# Side-chain changes in a minibinder against a Planctomycetota thioesterase

The site on this thioesterase (YiiD_Cterm) posed a mixed chemical problem: a binder had to pair with exposed charges of both signs while covering the nonpolar side chains among them. The starting design, a 64-residue minibinder, approached it with two helices and a C-terminal loop. All structures and binding changes here are computed predictions, not observations.

Target sequence: MQGTTHPPYEVPADHLSDLQKVLDNEIPMCAQMNMLVAGHTSEGLAMSMPLELNRNHHLTAFAGSLNALCTIAGWGTVYLLLRRLGEEGNTVIRRSSIKYHLPVSDSLVIARCHPVAPAAEQHFAEMYLEKGQAKLDLSIEIAGDPRPSVVFSGSYVVTRQPGCRFGMP

Starting binder: SEFDEKASEILDEFDEMFNFLFELLSKSNGKDAKEVRKMLRILDDMYWGFLGAVQKISPNFLKR

The predicted pose of the binder on its target:
């Protein structure tokens, strides 16, 4: 009952703060890059990092940091979906692609994971609750002008059981 | 290994099939949407069954 009464795009503040703690505590590179949960809106989860810690020799964002920020934006989106279900999980990215269209030079670099379509979110929830495993393809962008500066897609797989045991128990 | 690379390529094809079915679902109503959801469940069973079998053959596949 509780999980079905929340607005589709509004994530509880404590879920966002818990995501930040998990990133800080369990993924050391996120802390080194100073990745922060920037918020969640109807346009999806936003993750940020400062340019200064993540710049290349040309004073724009380092491509490796851009890839990592986008990867975490997707990973965080899966985390929040699981929290909405009252669940935990072991999430890995199986596959990604990234296109670097424009240099990124804003002092605060922001990656936003596009919201999951309602049908895909419902399917994810059904499979996870029934079988303890689900996959989800996600799209992430870093804004630019006149086009996104970075376009990223990732395929995420998540299991309830530790040790990546896929399929039926 | 060559096996792991082929398995990854097959999983990529599954991703494309999922994406197509979700697009189709977004445009479907009533009876059609019910059939598309049924296709999605079949595809899920195949995906996870295949991945499970791959991991039995290649135990470190997709471990992090």
């Amino acid at each position: 009952m509780q999980g079905t009464t929340h607005p589709p795009y509004e994530v509880p503040a404590d879920h966002l703060s818990d995501l930040q703690k998990v990133l800080d505590n369990e993924i050391p590179m996120c802390a080194q890059m100073n990745m922060l949960v920037a918020g969640h809106t109807s346009e999806g989860l936003a993750m940020s990092m400062p340019l200064e810690l993540n710049r290349n020799h040309h004073l724009t964002a380092f491509a490796g940091s851009l890839n990592a920020l986008c990867t975490i934006a997707g990973w965080g989106t899966v985390y929040l979906l699981l929290r909405r279900l009252g669940e935990e999980g072991n999430t890995v990215i199986r596959r990604s692609s990234i296109k670097y269209h424009l240099p990124v030079s804003d002092s605060l670099v922001i990656a936003r994971c596009h919201p999951v379509a309602p049908a895909a979110e419902q399917h994810f929830a059904e499979m996870y609750l029934e079988k303890g495993q689900a996959k989800l393809d996600l799209s992430i962008e870093i804004a630019g002008d006149p086009r996104p500066s970075v376009v990223f897609s990732g395929s995420y797989v998540v299991t309830r059981q530790p040790g990546c045991r896929f399929g039926m128990p | 290994s060559e096996f792991d690379e082929k398995a990854s390529e097959i999983l990529d094809e599954f991703d494309e099939m999922f994406n197509f079915l979700f697009e189709l679902l977004s445009k479907s109503n009533g009876k059609d949407a019910k059939e598309v959801r049924k296709m999605l469940r079949i595809l899920d069973d195949m995906y996870w069954g295949f991945l499970g079998a791959v991991q039995k053959i290649s135990p470190n596949f997709l471990k992090r």

Binder helix 1 faced the target's basic Arg94, Arg95 and Lys135 and reached a target helix at Ala119, Ala120 and His123. Binder helix 2 ran from His123 and Met127 toward Val157 and Phe166. Each variant was made from, and compared with, the current lead, initially the starting design.

## Q55D

Q55D probably made little difference to binding. Gln55, in binder helix 2, had rested against target Phe166. Aspartate kept that contact and added Cys164, suggesting room for a shorter, charged side chain. The change was not kept.

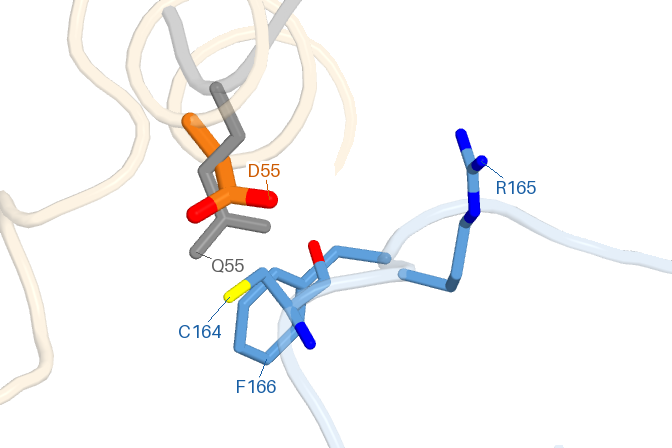
Q55D beside target Cys164, Arg165 and Phe166, with the old side chain gray, the new one orange and target residues blue. Here and below, any dashes link polar atoms that lie close in one sampled model; the text follows the consensus of the predictions, so the two can differ.

## Y47R and L62M

When introduced together, Y47R and L62M were predicted to impair binding severely. Tyr47 in helix 2 had lain against target Lys135 and Val157, and the loop's Leu62 against Arg94 and Phe166. The binder adopted a different pose, with Arg47 at target Tyr100 and Met62 at Pro146. Arginine may have been unwelcome near Lys135, but the two effects could not be separated.

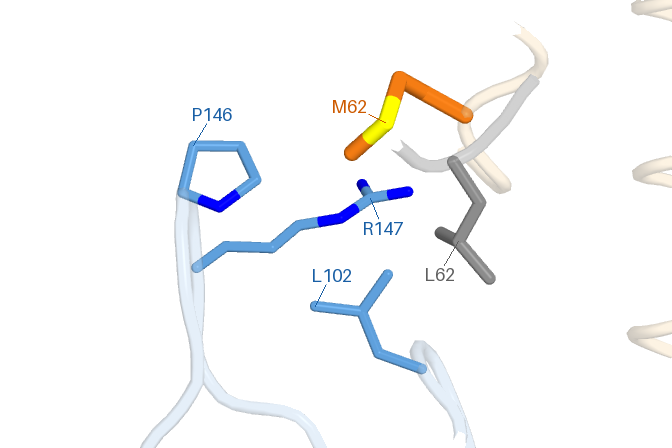
L62M near target Leu102, Pro146 and Arg147, with the old binder overlaid on the new pose.

## D44E and L62F

D44E with L62F left the design a weaker predicted binder. In helix 2, Glu44 kept aspartate's hydrogen bond to target His123 and contact with Met127, and reached the Lys135 backbone. Phe62 touched target Val92, Arg94 and Val157 but lost leucine's contact with Phe166. This variant alone could not assign the cost.

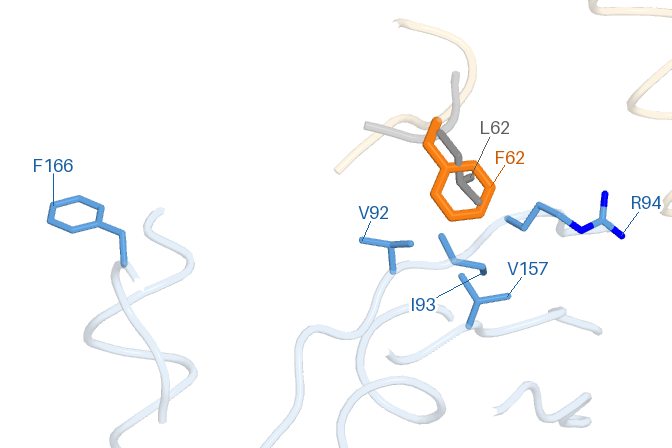
L62F among target Val92, Arg94, Val157 and Phe166.

## F22R

Predicted affinity for the F22R variant fell sharply. Phe22 in helix 1 had covered target Ala120 and His123; with arginine, the binder could not be placed reliably. A flexible, charged chain was presumably a poor substitute for a flat nonpolar ring.

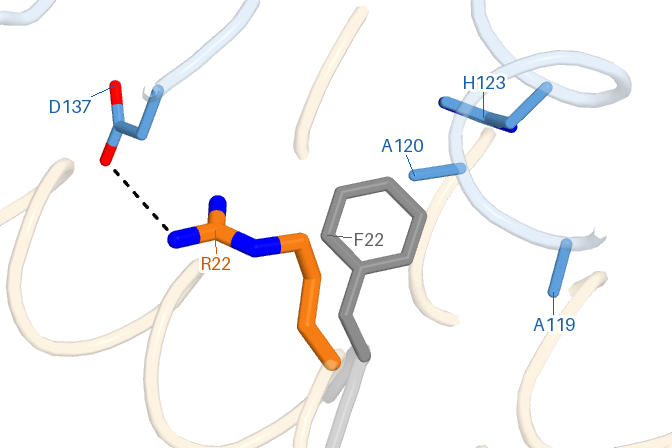
F22R near target Ala119, Ala120, His123 and Asp137.

## R41N

R41N probably impaired binding. Arg41 in helix 2 had formed salt bridges with target Glu126 and Glu130 and leaned on Met127. Asparagine only grazed His123 and Met127, apparently lacking the reach and charge to engage the acidic patch.

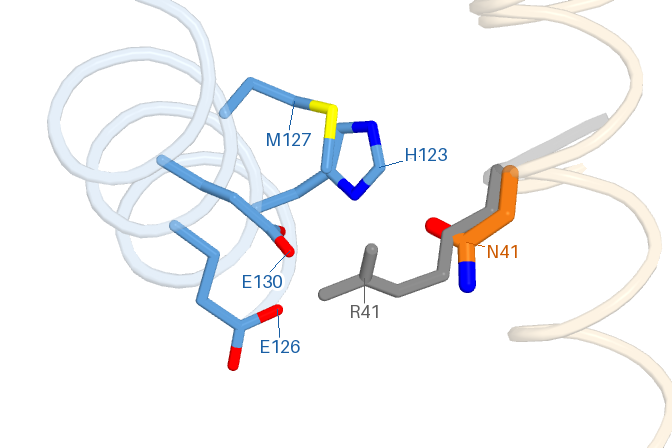
R41N beside target His123, Glu126, Met127 and Glu130.

## L40Y

In this binder, L40Y was predicted to weaken binding greatly. Leu40 in helix 2 had only brushed target His123, yet tyrosine left no dependable pose. So faint a contact did not explain the loss, although the larger ring may have crowded its surroundings.

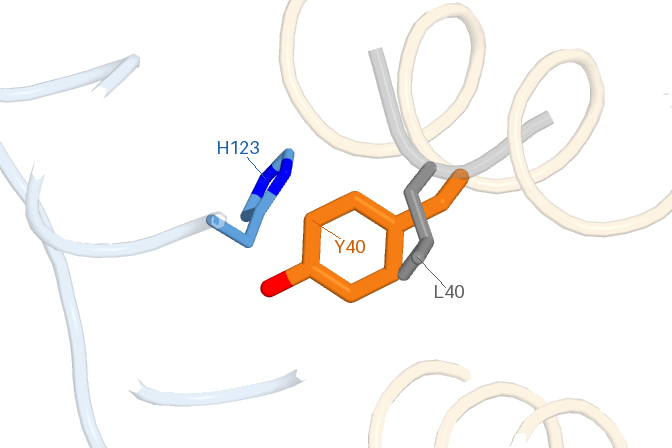
L40Y next to target His123.

## L40V and L51Y

L40V with L51Y made the design a much weaker predicted binder. Val40 settled closer against target His123, while Tyr51, also in helix 2, traded leucine's contact with Phe166 for Val157. Binder Tyr47 lost Val157, Arg41 lost Met127, and Asp44 gained a salt bridge to Lys131. Tyr51 may have displaced its neighbor, but neither change was isolated.

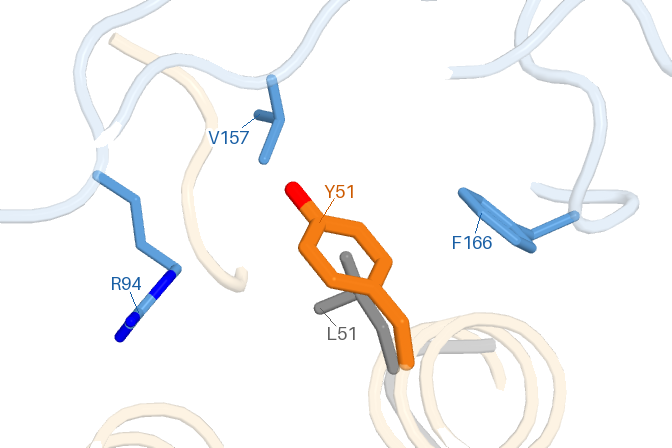
L51Y among target Arg94, Val157 and Phe166.

## D44E

Predicted affinity for D44E alone stayed about the same, and the lead was unchanged. Glutamate again kept the hydrogen bond to target His123 and the Met127 contact, and added a hydrogen bond to the Lys135 backbone without evident benefit. This pointed to L62F as the likely cost in the earlier pair.

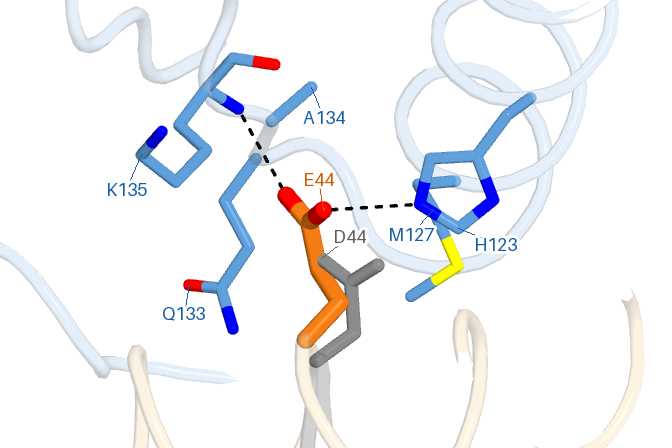
D44E near target His123, Met127 and Lys135.

## D15L

D15L probably weakened binding. Asp15 in helix 1 had formed salt bridges with target Arg94 and Lys135 and a hydrogen bond with Ser155, though it sat near the like-charged Asp137. Leucine only skimmed these residues, and contacts shifted along both binder helices. The lost attraction apparently outweighed any relief from repulsion.

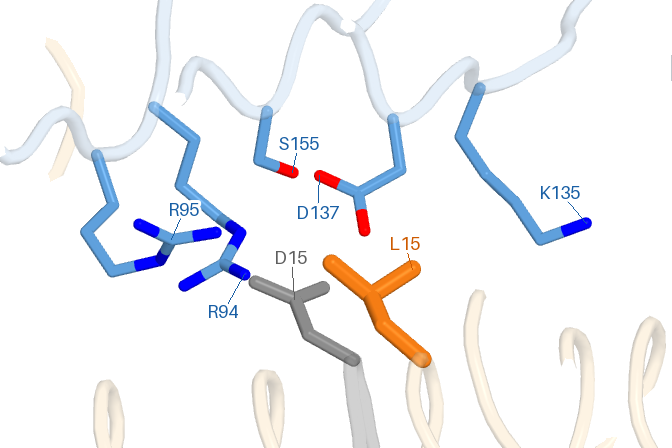
D15L among target Arg94, Arg95, Lys135, Asp137 and Ser155.

## N19K and D44S

Introduced together, N19K and D44S improved predicted binding, and this variant became the current lead. In helix 1, Lys19 gave up asparagine's hydrogen bond to target Asp137 and found no lasting partner. Ser44 kept the His123 hydrogen bond and Met127 contact without carrying a charge. Elsewhere, binder Leu62 gained Val157, while Asp15 lost Ser155, Arg41 lost Met127 and Gln55 lost Phe166. The contacts did not explain the gain, and neither change could be credited alone.

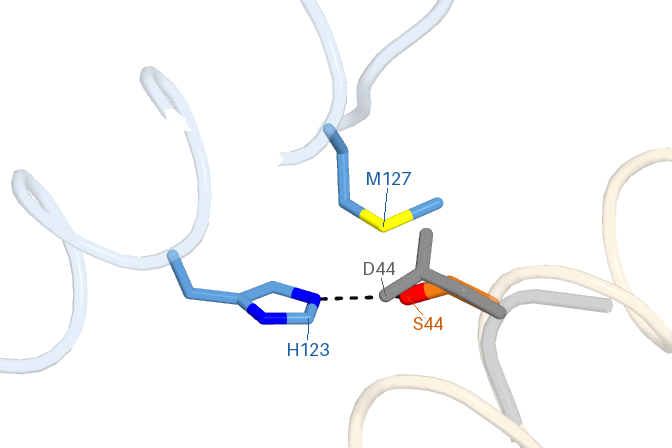
D44S beside target His123 and Met127.

## L25R and S44G

L25R with S44G left a far weaker predicted binder, with no reliable pose. Leu25 in helix 1 had touched target Ala119, a small nonpolar partner for a charged replacement. Glycine removed the hydroxyl that had bonded to His123 and may also have loosened helix 2. Either change could have been responsible.

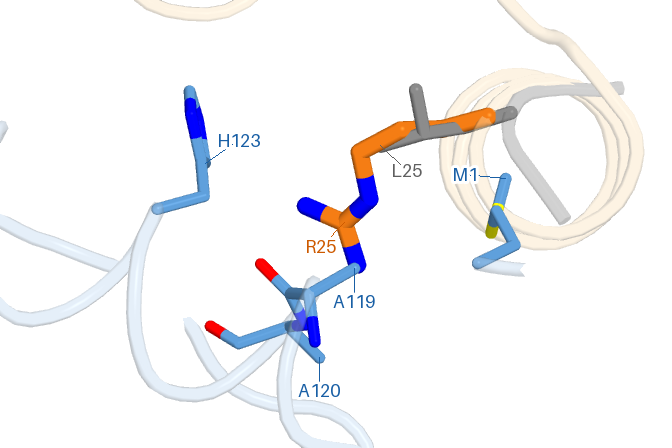
L25R near target Ala119, Ala120 and His123, with the variant overlaid on the earlier pose.

## W48F

Predicted affinity for the W48F variant went up, and it was carried forward as the current lead. Trp48 in helix 2 had contacted target Gln133, Ala134, Val157 and Thr159. Phenylalanine exchanged Thr159 for Lys135 and kept the rest, while binder Leu62 lost Val157. The smaller ring may have sat more comfortably against these strands.

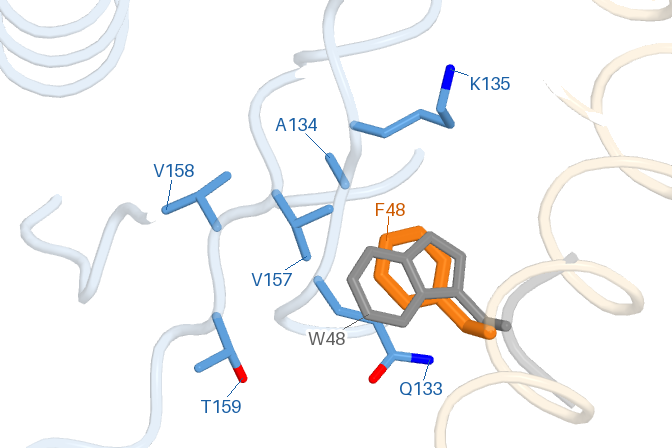
W48F against target Gln133, Ala134, Lys135, Val157 and Thr159.

## D15L and F22L

D15L with F22L probably impaired binding severely, and the binder's position became uncertain. The pair removed the carboxylate that had engaged target Arg94, Arg95 and Lys135, along with the ring over Ala120 and His123. D15L had already been costly in an earlier lead; the share due to F22L remained unknown.

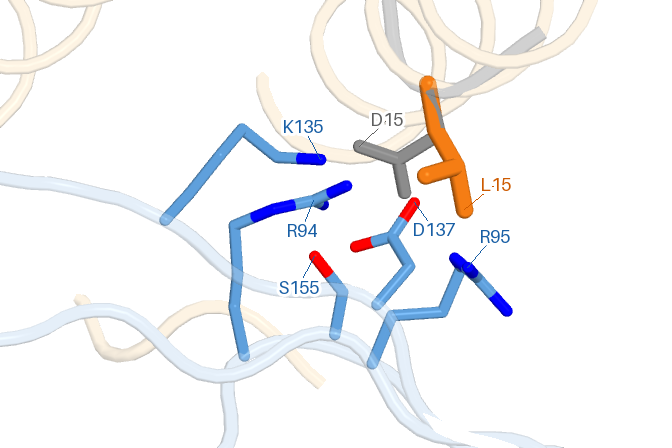
D15L near target Arg94, Arg95, Lys135 and Asp137, with the variant overlaid on the earlier pose.

## L11E

When introduced into the current lead, L11E reduced predicted binding. Leu11 in helix 1 had lain against target Arg94 and hydrogen-bonded to it through the backbone. Glutamate formed salt bridges with Arg94 and Arg95, but binder Asp12, Asp15 and Tyr47 lost their polar links to Arg94. The added acid seemed to compete for an arginine that already had partners.

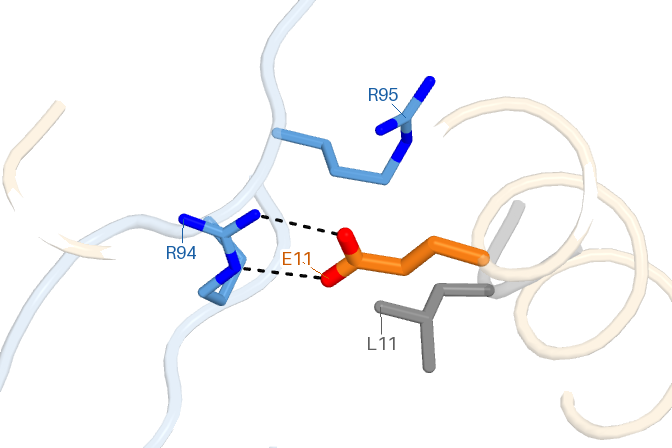
L11E beside target Arg94 and Arg95.

## L62K

L62K left the design a much weaker predicted binder. Leu62 had nestled among target Val92, Arg94 and Phe166, whereas lysine held no persistent contact and the pose shifted. Positive charge probably suited neither the nonpolar patch nor Arg94. Since phenylalanine had also appeared costly, shape likely mattered as well.

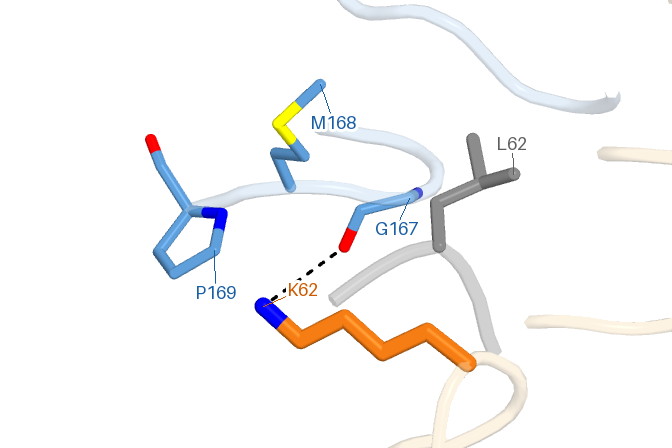
L62K near target Gly167, Met168 and Pro169, with the old binder overlaid on the new pose.

## G52W

Predicted affinity for the G52W variant was essentially unchanged, and it was not kept. Gly52 in helix 2 had lain just within reach of target Phe166 and Gly167. Tryptophan formed no stable contact, so its bulk apparently added nothing to the interface.

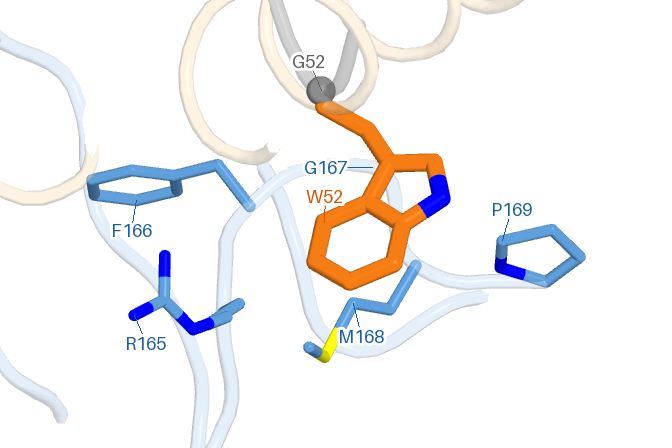
G52W near target Arg165, Phe166, Gly167 and Met168.

## D12W and R41L

D12W with R41L probably weakened binding greatly, and no trustworthy pose emerged. Asp12 in helix 1 had paired with target Arg94 and Arg95, and binder Arg41 with Glu126. Neither replacement could form a salt bridge, a plausible cause, though their separate costs were unresolved.

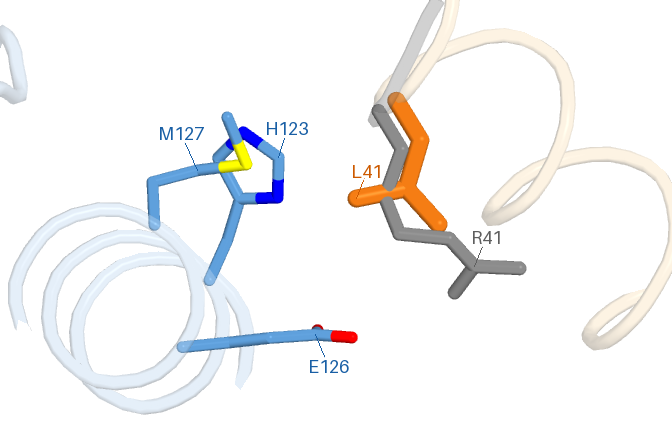
R41L near target His123, Glu126 and Met127, with the variant overlaid on the earlier pose.

## I57K

In this binder, I57K improved predicted binding and was kept. Neither isoleucine nor lysine at this helix 2 position held a target contact, although binder Leu51 gained one with Val157. The contacts offered little explanation; lysine may simply have suited an exposed helical position better.

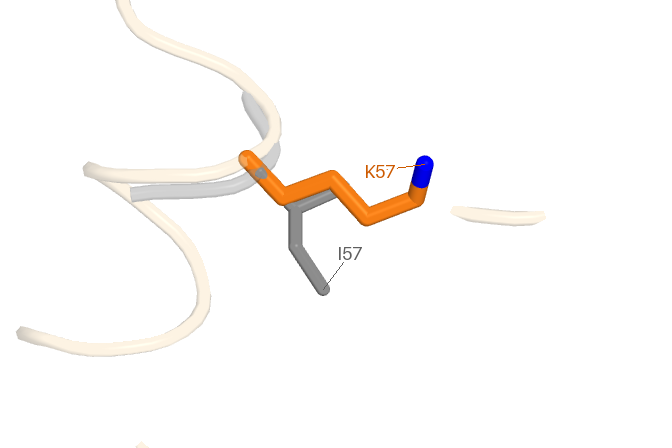
I57K, with no target residue close enough to be drawn.

## What the predictions favor at this site

The best design carried N19K, D44S, W48F and I57K. Its predicted binding was far better than that of the start, and its interface was modelled with confidence.

Final binder: SEFDEKASEILDEFDEMFKFLFELLSKSNGKDAKEVRKMLRILSDMYFGFLGAVQKKSPNFLKR

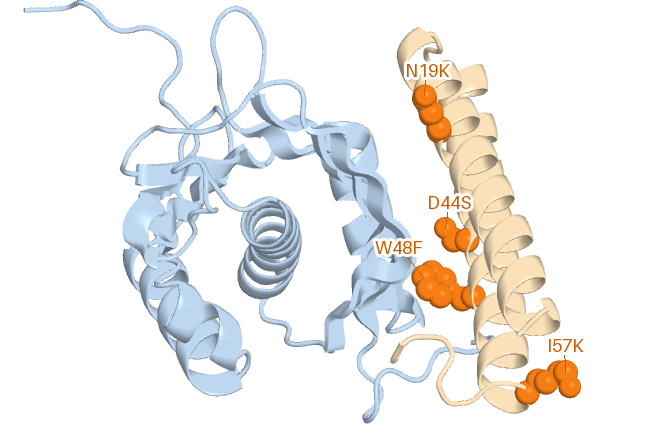
The final complex, with the target pale blue, the binder pale orange and side chains that differ from the start as orange spheres.

The predictions favor matched charges: binder Asp12 and Asp15 facing target Arg94 and Arg95, with Asp15 also reaching Lys135, and a long, basic Arg41 facing Glu126. Binder Asp45 paired with Lys131 but was never varied. Position 44 accepted several polar side chains that could hydrogen-bond to target His123.

Around these, the predictions favor well-fitted nonpolar groups: binder Phe22 over Ala120 and His123, phenylalanine rather than tryptophan at 48 against Gln133, Ala134, Lys135 and Val157, Leu11 against Arg94, and Leu62 among Val92, Arg94 and Phe166. Binder Leu25, Tyr47 and Leu51 completed this surface, though they were changed only in pairs.

They argue against positive charge at binder positions 22 and 62, a further acid at 11, a bulky ring at 40 and probably 62, and removal of the charges at 15 and 41. New contacts helped little when they came at the expense of established ones.